Researcher: The target is a MaoC-like domain-containing protein from Nocardiaceae, with this sequence: MTVQLPEVRLPLTFQRLIMSAGASRDFAPAHIDPDAARAGGAPGAYADVMFVLAMFERCVGEWAGGRGTLQSLDGITLHGFVLAGEDVVVRGVVTQECDTSTTVDLVLVQAADRRAASATAVVRWEGA

The starting antibody Fv is: VH: QVQLQQSDAELVKPGASVKISCKASGYTFTDYFMHWVKQKPEQGLEWIGYIDPDIGYTKYNEKFKGKATLTADKSSSTAYMQLNSLTSEDSAVYFCKMGGEDYWGQGTTLTVSS VL: DIVMTQSQKFMSTSLGNRVSVTCKASQNVTNNLAWFQQKPGQSPKTLIYSATNRQSGVPDRFTGSGSGTDFTLTINNVQSEDLAEYFCQQKRTAPLTFGGGTKLEIK

Here is the predicted structure of the unmutated complex.
Amino acid sequence: MTVQLPEVRLPLTFQRLIMSAGASRDFAPAHIDPDAARAGGAPGAYADVMFVLAMFERCVGEWAGGRGTLQSLDGITLHGFVLAGEDVVVRGVVTQECDTSTTVDLVLVQAADRRAASATAVVRWEGA
Amino acid sequence: QVQLQQSDAELVKPGASVKISCKASGYTFTDYFMHWVKQKPEQGLEWIGYIDPDIGYTKYNEKFKGKATLTADKSSSTAYMQLNSLTSEDSAVYFCKMGGEDYWGQGTTLTVSS
Amino acid sequence: DIVMTQSQKFMSTSLGNRVSVTCKASQNVTNNLAWFQQKPGQSPKTLIYSATNRQSGVPDRFTGSGSGTDFTLTINNVQSEDLAEYFCQQKRTAPLTFGGGTKLEIK
């Protein structure tokens, strides 16, 4: 196995979910109202895709520090809902390293081992 | 039906290594983490770690770092656990367990004896 | 590490009775707790996930309750096949620790 990124953990409270909806201006009822989410078939209120992208960006950014930037985030897949009331954990594994870039596979997990989302990131490293 | 079929019981000498397999069927192997658990009668159940078979991410109980190595082969839908530098303290039943819905393998008995 | 404590190592009951197995976490695990049943010589079997949700195929006389740090598995109308050891496991934070187990005996 190759390099694993430091994980990022965030309690996804309902309050944090509402703040995320405000920041992204995505007030679809399922993201701010648990009863509306259940009426639509979800177990409860859940985060939008912009929250997921932000969490992946945070994981990469904390690992890269000031030395690199997220160049692309591809193959974004939602495997299930990212639910309020549970921790969000983002993990990454380096899959390829080139002179100026690194490729990382990312997964967003809840309940210790439930995969909710995944993506592939390319990080560009700044010259010395 | 979800099924986790583990390799046969092992009798090995101290200092050796062993690799236990867990072949999954009845579900998409890469959709769920694979956990490993040690059971000794006097010490109960201990979580060893898991592997995400899709991306290869592993997480270990600190107690088992250096002792256990988890791998997965997507093409055969098989997870593996290698145990190194075996001692009598490693004699136990070892289970694989599918994450999420928590289906268990039948267990593999490891006996470390001189 | 989160310590999971099952304070009763052994419990004895009669057929038809109600019994409660308790599990206490040293830290908040939210609802990330599972209950397992293990009969002698067998692999563990999942009874309850997410603290309160019964696994498919598990009789409705098994119920899980609690959240945070205090959890209970209740077995109503105990049957002879319920002779087993019962374990909790927290699934919030690695290492994913188990309780010490509670052996249920039926007199």

All structures and binding effects here are computed by a model, not measured.

With each chain numbered sequentially, if the binder carries VL K91I, does its binding get stronger?

Modeller: No, it is predicted to weaken. VL Lys91, in CDR-L3, only grazes target Ala111, Ala112 and Asp113. Isoleucine gives no reliable pose to inspect, but a positive charge may be useful near that aspartate. The starting design remains the parent.

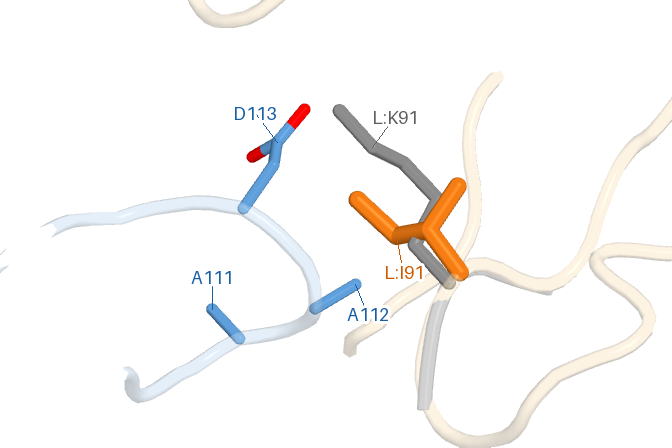
VL K91I, with the old side chain in gray, the new one in orange, and target Ala111, Ala112 and Asp113 in blue. Throughout, dashed lines are the polar contacts of just the one model drawn; the description keeps to bonds found in a majority of the models.

Researcher: After VH Y57V, does the binder hold the target more or less avidly?

Modeller: Far less avidly, the prediction says, so tyrosine stays. VH Tyr57, in CDR-H2, lies against target Gln4, Arg91 and Val93 and hydrogen-bonds to Glu7. The valine design cannot be placed with confidence; its side chain is probably too short to cover that patch.

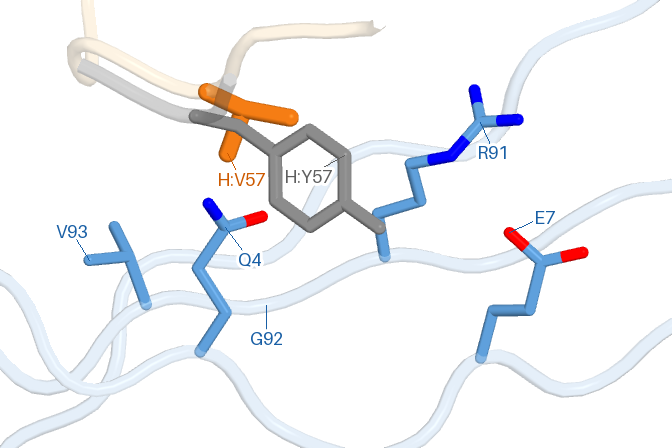
VH Y57V beside target Gln4, Glu7, Arg91 and Val93.

Researcher: What is your verdict on VH T58N: a help, a hindrance or neither?

Modeller: A predicted hindrance, and it is dropped. VH Thr58, in CDR-H2, hydrogen-bonds to target Gln4 through both backbone and side chain. Asparagine keeps only the backbone bond, perhaps because its amide cannot sit where the hydroxyl does. The bond from VH Tyr57 to target Glu7 also goes, as does the contact of VL Asn32 with target Ala111.

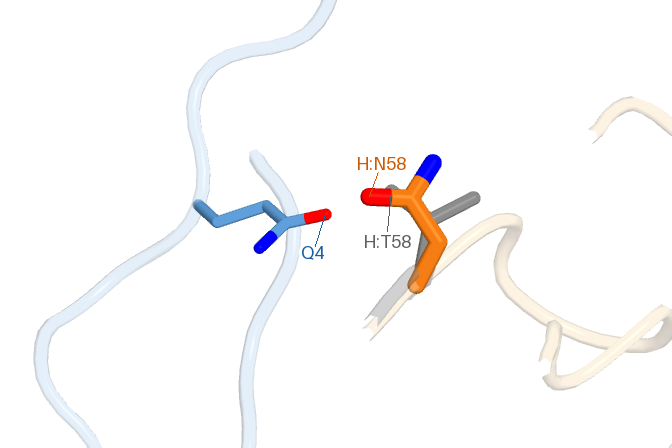
VH T58N beside target Gln4.

Researcher: Would VH Y32N make binding stronger?

Modeller: Yes, it is predicted to, and this design becomes the parent. Neither tyrosine nor asparagine at this CDR-H1 position touches the target consistently. On the other chain, VL Asn32 gains a hydrogen bond to target Glu86. The benefit may be indirect, since contacts at the mutated site do not explain it.

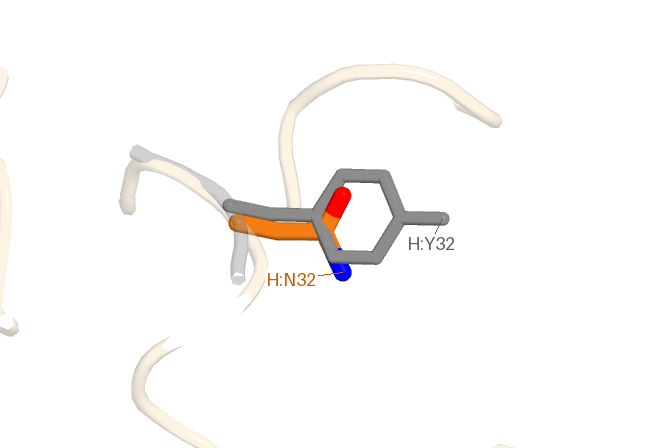
VH Y32N, with no target residue close enough to be drawn.

Researcher: With VL L96S, is the target bound more or less avidly?

Modeller: Much less avidly, as modelled, so the parent stands. VL Leu96, in CDR-L3, rests against target Ala112, and the small, polar serine gives up that hydrophobic contact. The disturbance seems to spread: hydrogen bonds vanish between VH Tyr50 and the target Ala112 backbone, VH Tyr57 and target Glu7, and VL Asn32 and target Glu86. A salt bridge gained between VH Asp54 and target Arg115 apparently cannot compensate.

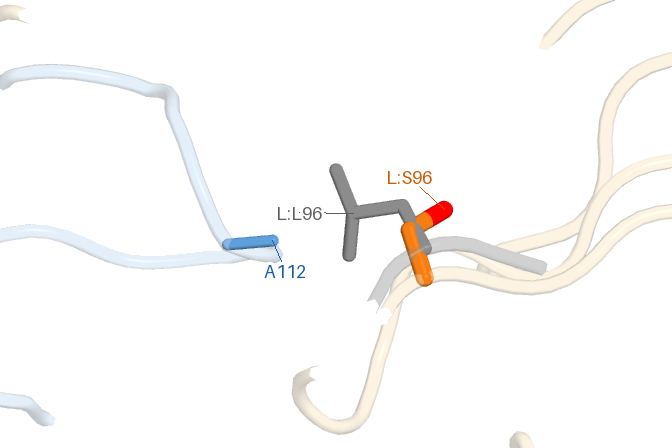
VL L96S beside target Ala112.

Researcher: Is VH I55R a help, a hindrance or neither?

Modeller: A large hindrance in the prediction, so isoleucine stays. VH Ile55, in CDR-H2, nestles against target Val93, Asp105 and Val107, all on strands. Arginine could in principle pair with the aspartate, but no dependable pose emerges. A long, charged side chain probably suits those valines poorly.

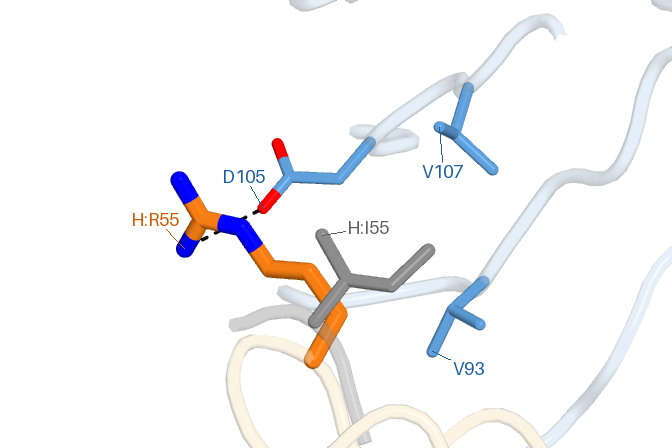
VH I55R beside target Val93, Asp105 and Val107.

Researcher: If the binder carries VH Y50W, does binding strengthen?

Modeller: No, it is expected to weaken sharply, and the mutation is dropped. In the parent, VH Tyr50 of CDR-H2 leans on target Arg91 and hydrogen-bonds to it and to the Ala112 backbone. Tryptophan still touches Arg91 but makes neither bond, and VH Tyr57 and Lys59 lose their links to target Glu7. The missing hydroxyl and the bulkier ring may both contribute.

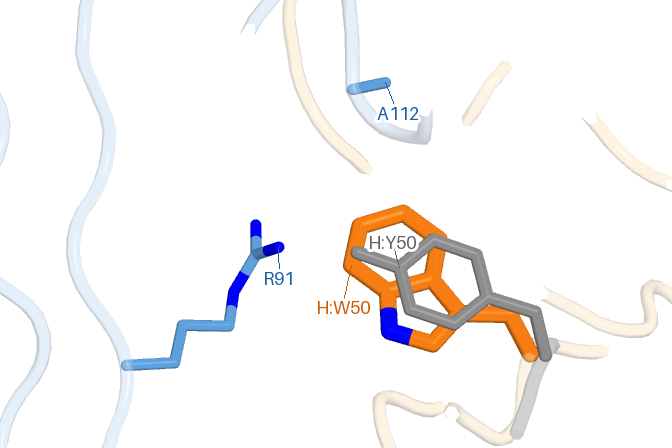
VH Y50W beside target Arg91 and Ala112.

Researcher: Does VH Y57N make binding more or less avid?

Modeller: Far less avid, by the prediction, so the parent is unchanged. As with valine, the binder's placement is uncertain. Asparagine can form hydrogen bonds, but it probably cannot replace the broad ring that tyrosine lays over target Gln4, Arg91 and Val93.

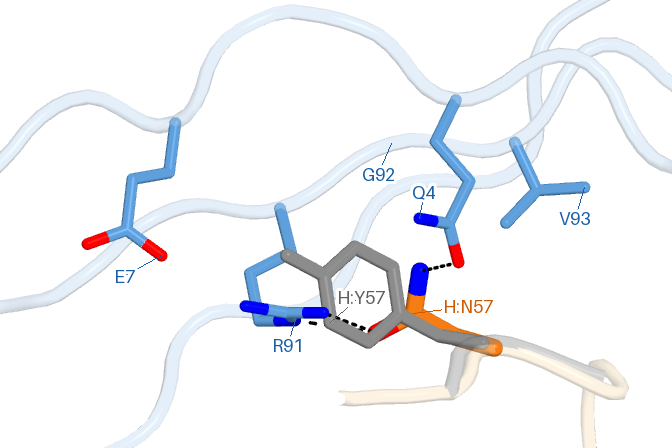
VH Y57N beside target Gln4, Glu7, Arg91 and Val93.

Researcher: How do you judge VH F33T: help, hindrance or neither?

Modeller: A help to predicted binding, and it is carried forward with VH Y32N. VH Phe33, in CDR-H1, lies against target Asp113 and Arg115. Threonine still touches Asp113 and now hydrogen-bonds to it, both through its side chain and backbone to backbone. The smaller residue may let the loop come closer.

The pose shifts too. Target Arg115 gains a hydrogen bond from VH Thr30, plus a backbone bond and a salt bridge from VH Asp31, while losing its salt bridge to VH Asp52. VH Tyr50 also lets go of the target Ala112 backbone.

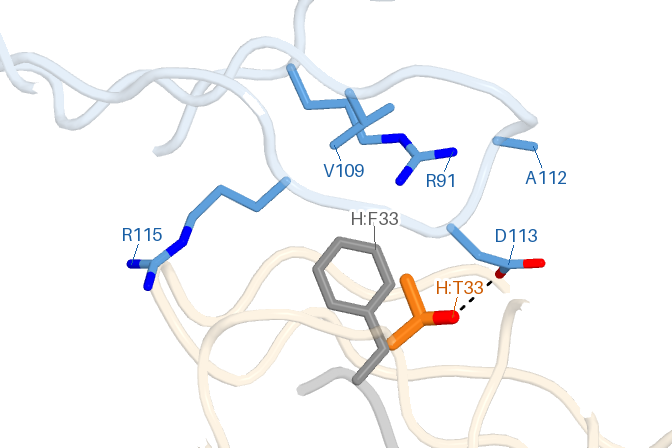
VH F33T beside target Arg91, Val109, Ala112, Asp113 and Arg115.

Researcher: Would binding get stronger with VH D31Y?

Modeller: No, computed binding weakens instead, so aspartate stays. Tyrosine at this CDR-H1 position keeps the backbone bond to target Arg115 and rests against His79 and Arg115, but the salt bridge is gone. VH Thr30 also loses its backbone bond to that arginine. Charge pairing seems to be worth more here than added surface.

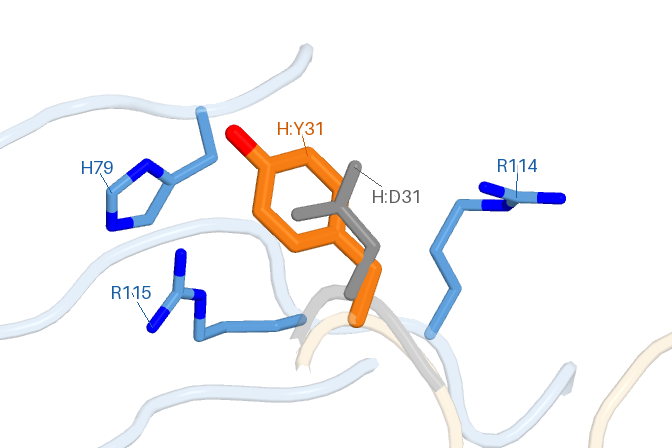
VH D31Y beside target His79, Arg114 and Arg115.

Researcher: After VH Y57E, does the Fv bind more or less avidly?

Modeller: Far less avidly, according to the model, and it is not kept. Glutamate offers a charge opposite to target Arg91, but removes the ring covering that residue, Gln4 and Val93. Nearby target Glu7 might also repel it, though without a trustworthy pose that is conjecture.

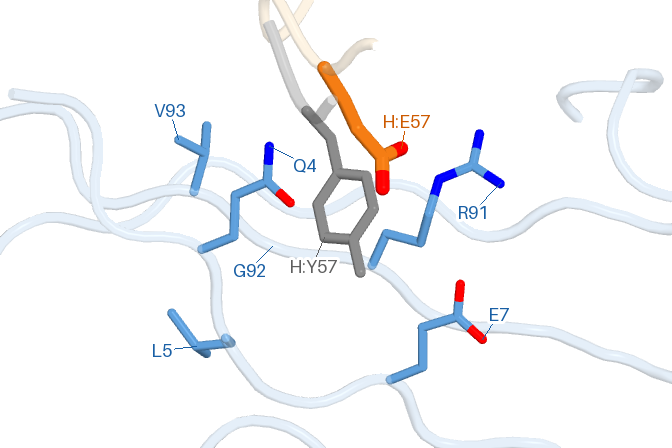
VH Y57E beside target Gln4, Glu7, Arg91 and Val93.

Researcher: Does VH N32H help, hinder or do neither?

Modeller: Neither, really; predicted binding is about the same, and the parent keeps asparagine. VH Asn32 now brushes target Asp113, whereas histidine settles against target Arg114. The new contact brings no evident gain, suggesting that this CDR-H1 side chain contributes little directly.

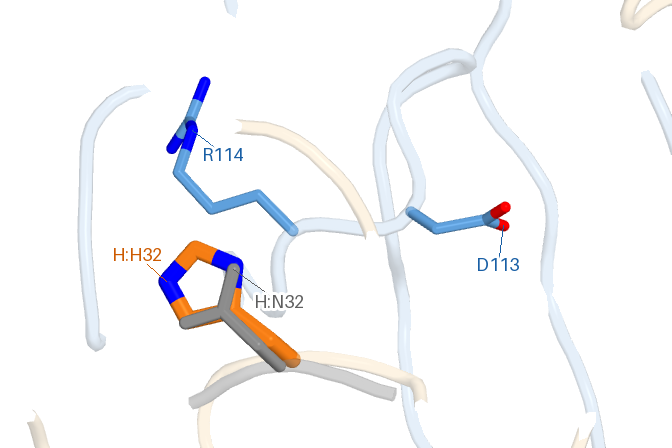
VH N32H beside target Asp113 and Arg114.

Researcher: If the binder carries VH T33V, does it bind more strongly?

Modeller: No, binding is predicted to stay about the same, so threonine remains. Valine has a similar shape without the hydroxyl. It loses the side-chain hydrogen bond to target Asp113 but preserves the packing and the backbone bond. Threonine's advantage over phenylalanine therefore probably comes from its compact shape and the backbone pairing this allows.

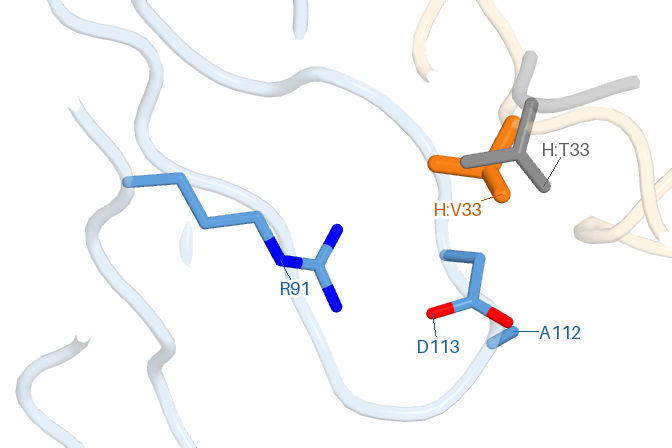
VH T33V beside target Arg91, Ala112 and Asp113.

Researcher: Is binding more or less avid after VH D31H?

Modeller: Much less avid, as computed, and the parent stands. Histidine keeps the backbone bond to target Arg115 but trades the salt bridge for a hydrogen bond, again pointing to the value of a negative charge. VH Thr30 loses both its backbone and side-chain bonds to that arginine, which may be why the drop is larger than with tyrosine.

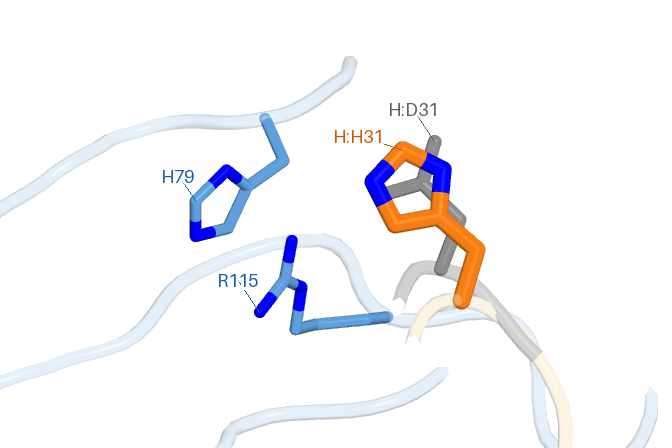
VH D31H beside target His79 and Arg115.

Researcher: What is your verdict on VH Y57F: help, hindrance or neither?

Modeller: Neither, in the prediction, so tyrosine is retained. Phenylalanine covers target Gln4, Arg91 and Val93 just as tyrosine does, and this parent already lacks the hydrogen bond to target Glu7. Set beside valine, asparagine and glutamate, this suggests that the aromatic ring matters and the hydroxyl is dispensable.

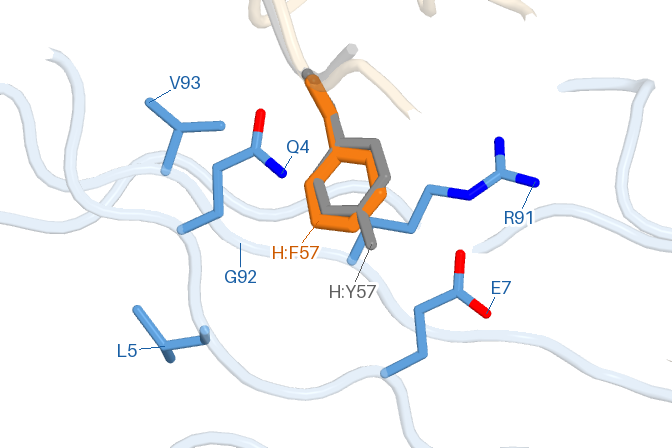
VH Y57F beside target Gln4, Glu7, Arg91 and Val93.

Researcher: Would VH E101P strengthen binding?

Modeller: Yes, modelled binding gets stronger, and this design becomes the parent. Neither residue at this CDR-H3 position holds a lasting contact with the target. However, VL Lys91 gains a salt bridge to target Asp113, even as the like-charged VH Asp102 comes near that aspartate. Proline may reshape or stiffen the loop, or removing glutamate's charge may help; this mutation cannot separate those effects.

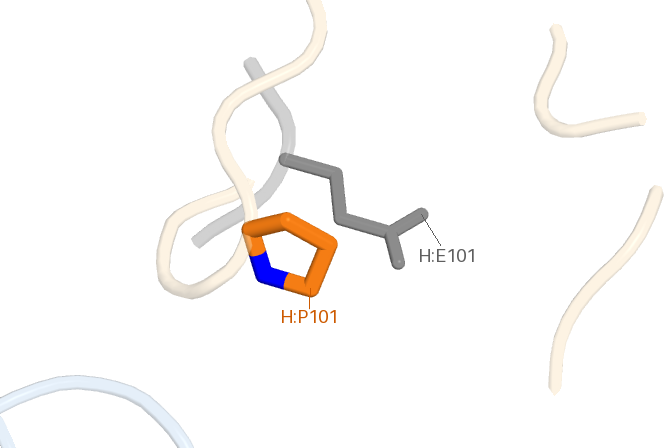
VH E101P, with no target residue near enough to be drawn.

Researcher: Which design is best overall?

Modeller: The one combining VH Y32N, F33T and E101P. It is predicted to bind far better than the start, with a confidently modelled interface. Its sequence is: VH: QVQLQQSDAELVKPGASVKISCKASGYTFTDNTMHWVKQKPEQGLEWIGYIDPDIGYTKYNEKFKGKATLTADKSSSTAYMQLNSLTSEDSAVYFCKMGGPDYWGQGTTLTVSS VL: DIVMTQSQKFMSTSLGNRVSVTCKASQNVTNNLAWFQQKPGQSPKTLIYSATNRQSGVPDRFTGSGSGTDFTLTINNVQSEDLAEYFCQQKRTAPLTFGGGTKLEIK

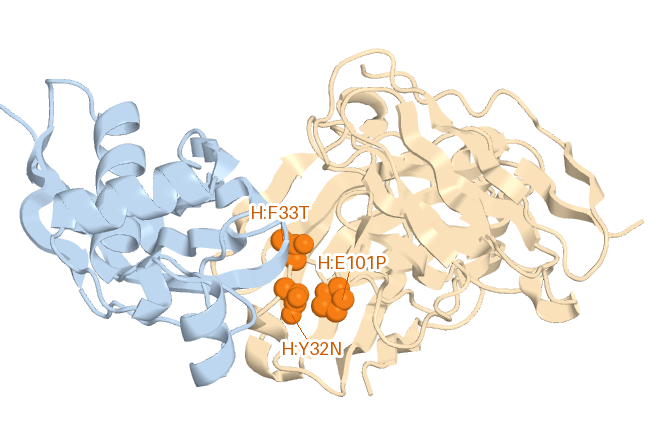
The whole final complex, with the target in pale blue, the binder in pale orange and the side chains that differ from the start as orange spheres.

Researcher: What does this target want from a binder?

Modeller: The predictions favor polar pairing around target Asp113 and Arg115. That means aspartate at VH 31 and a compact threonine or valine at VH 33, with VH Thr30, His35 and Asp54 and VL Lys91 alongside. For the patch around target Gln4, Arg91, Val93 and Val107, they favor tyrosine at VH 50, hydrophobic isoleucine at VH 55, tyrosine or phenylalanine at VH 57, and hydrogen-bonding threonine at VH 58. Asparagine or histidine at VH 32 and proline at VH 101 are also favored, probably for indirect reasons.

The predictions argue against removing the ring at VH 57, losing the charge at VH 31 or VL 91, and placing arginine at VH 55, tryptophan at VH 50 or asparagine at VH 58. They also prefer leucine to small, polar serine at VL 96.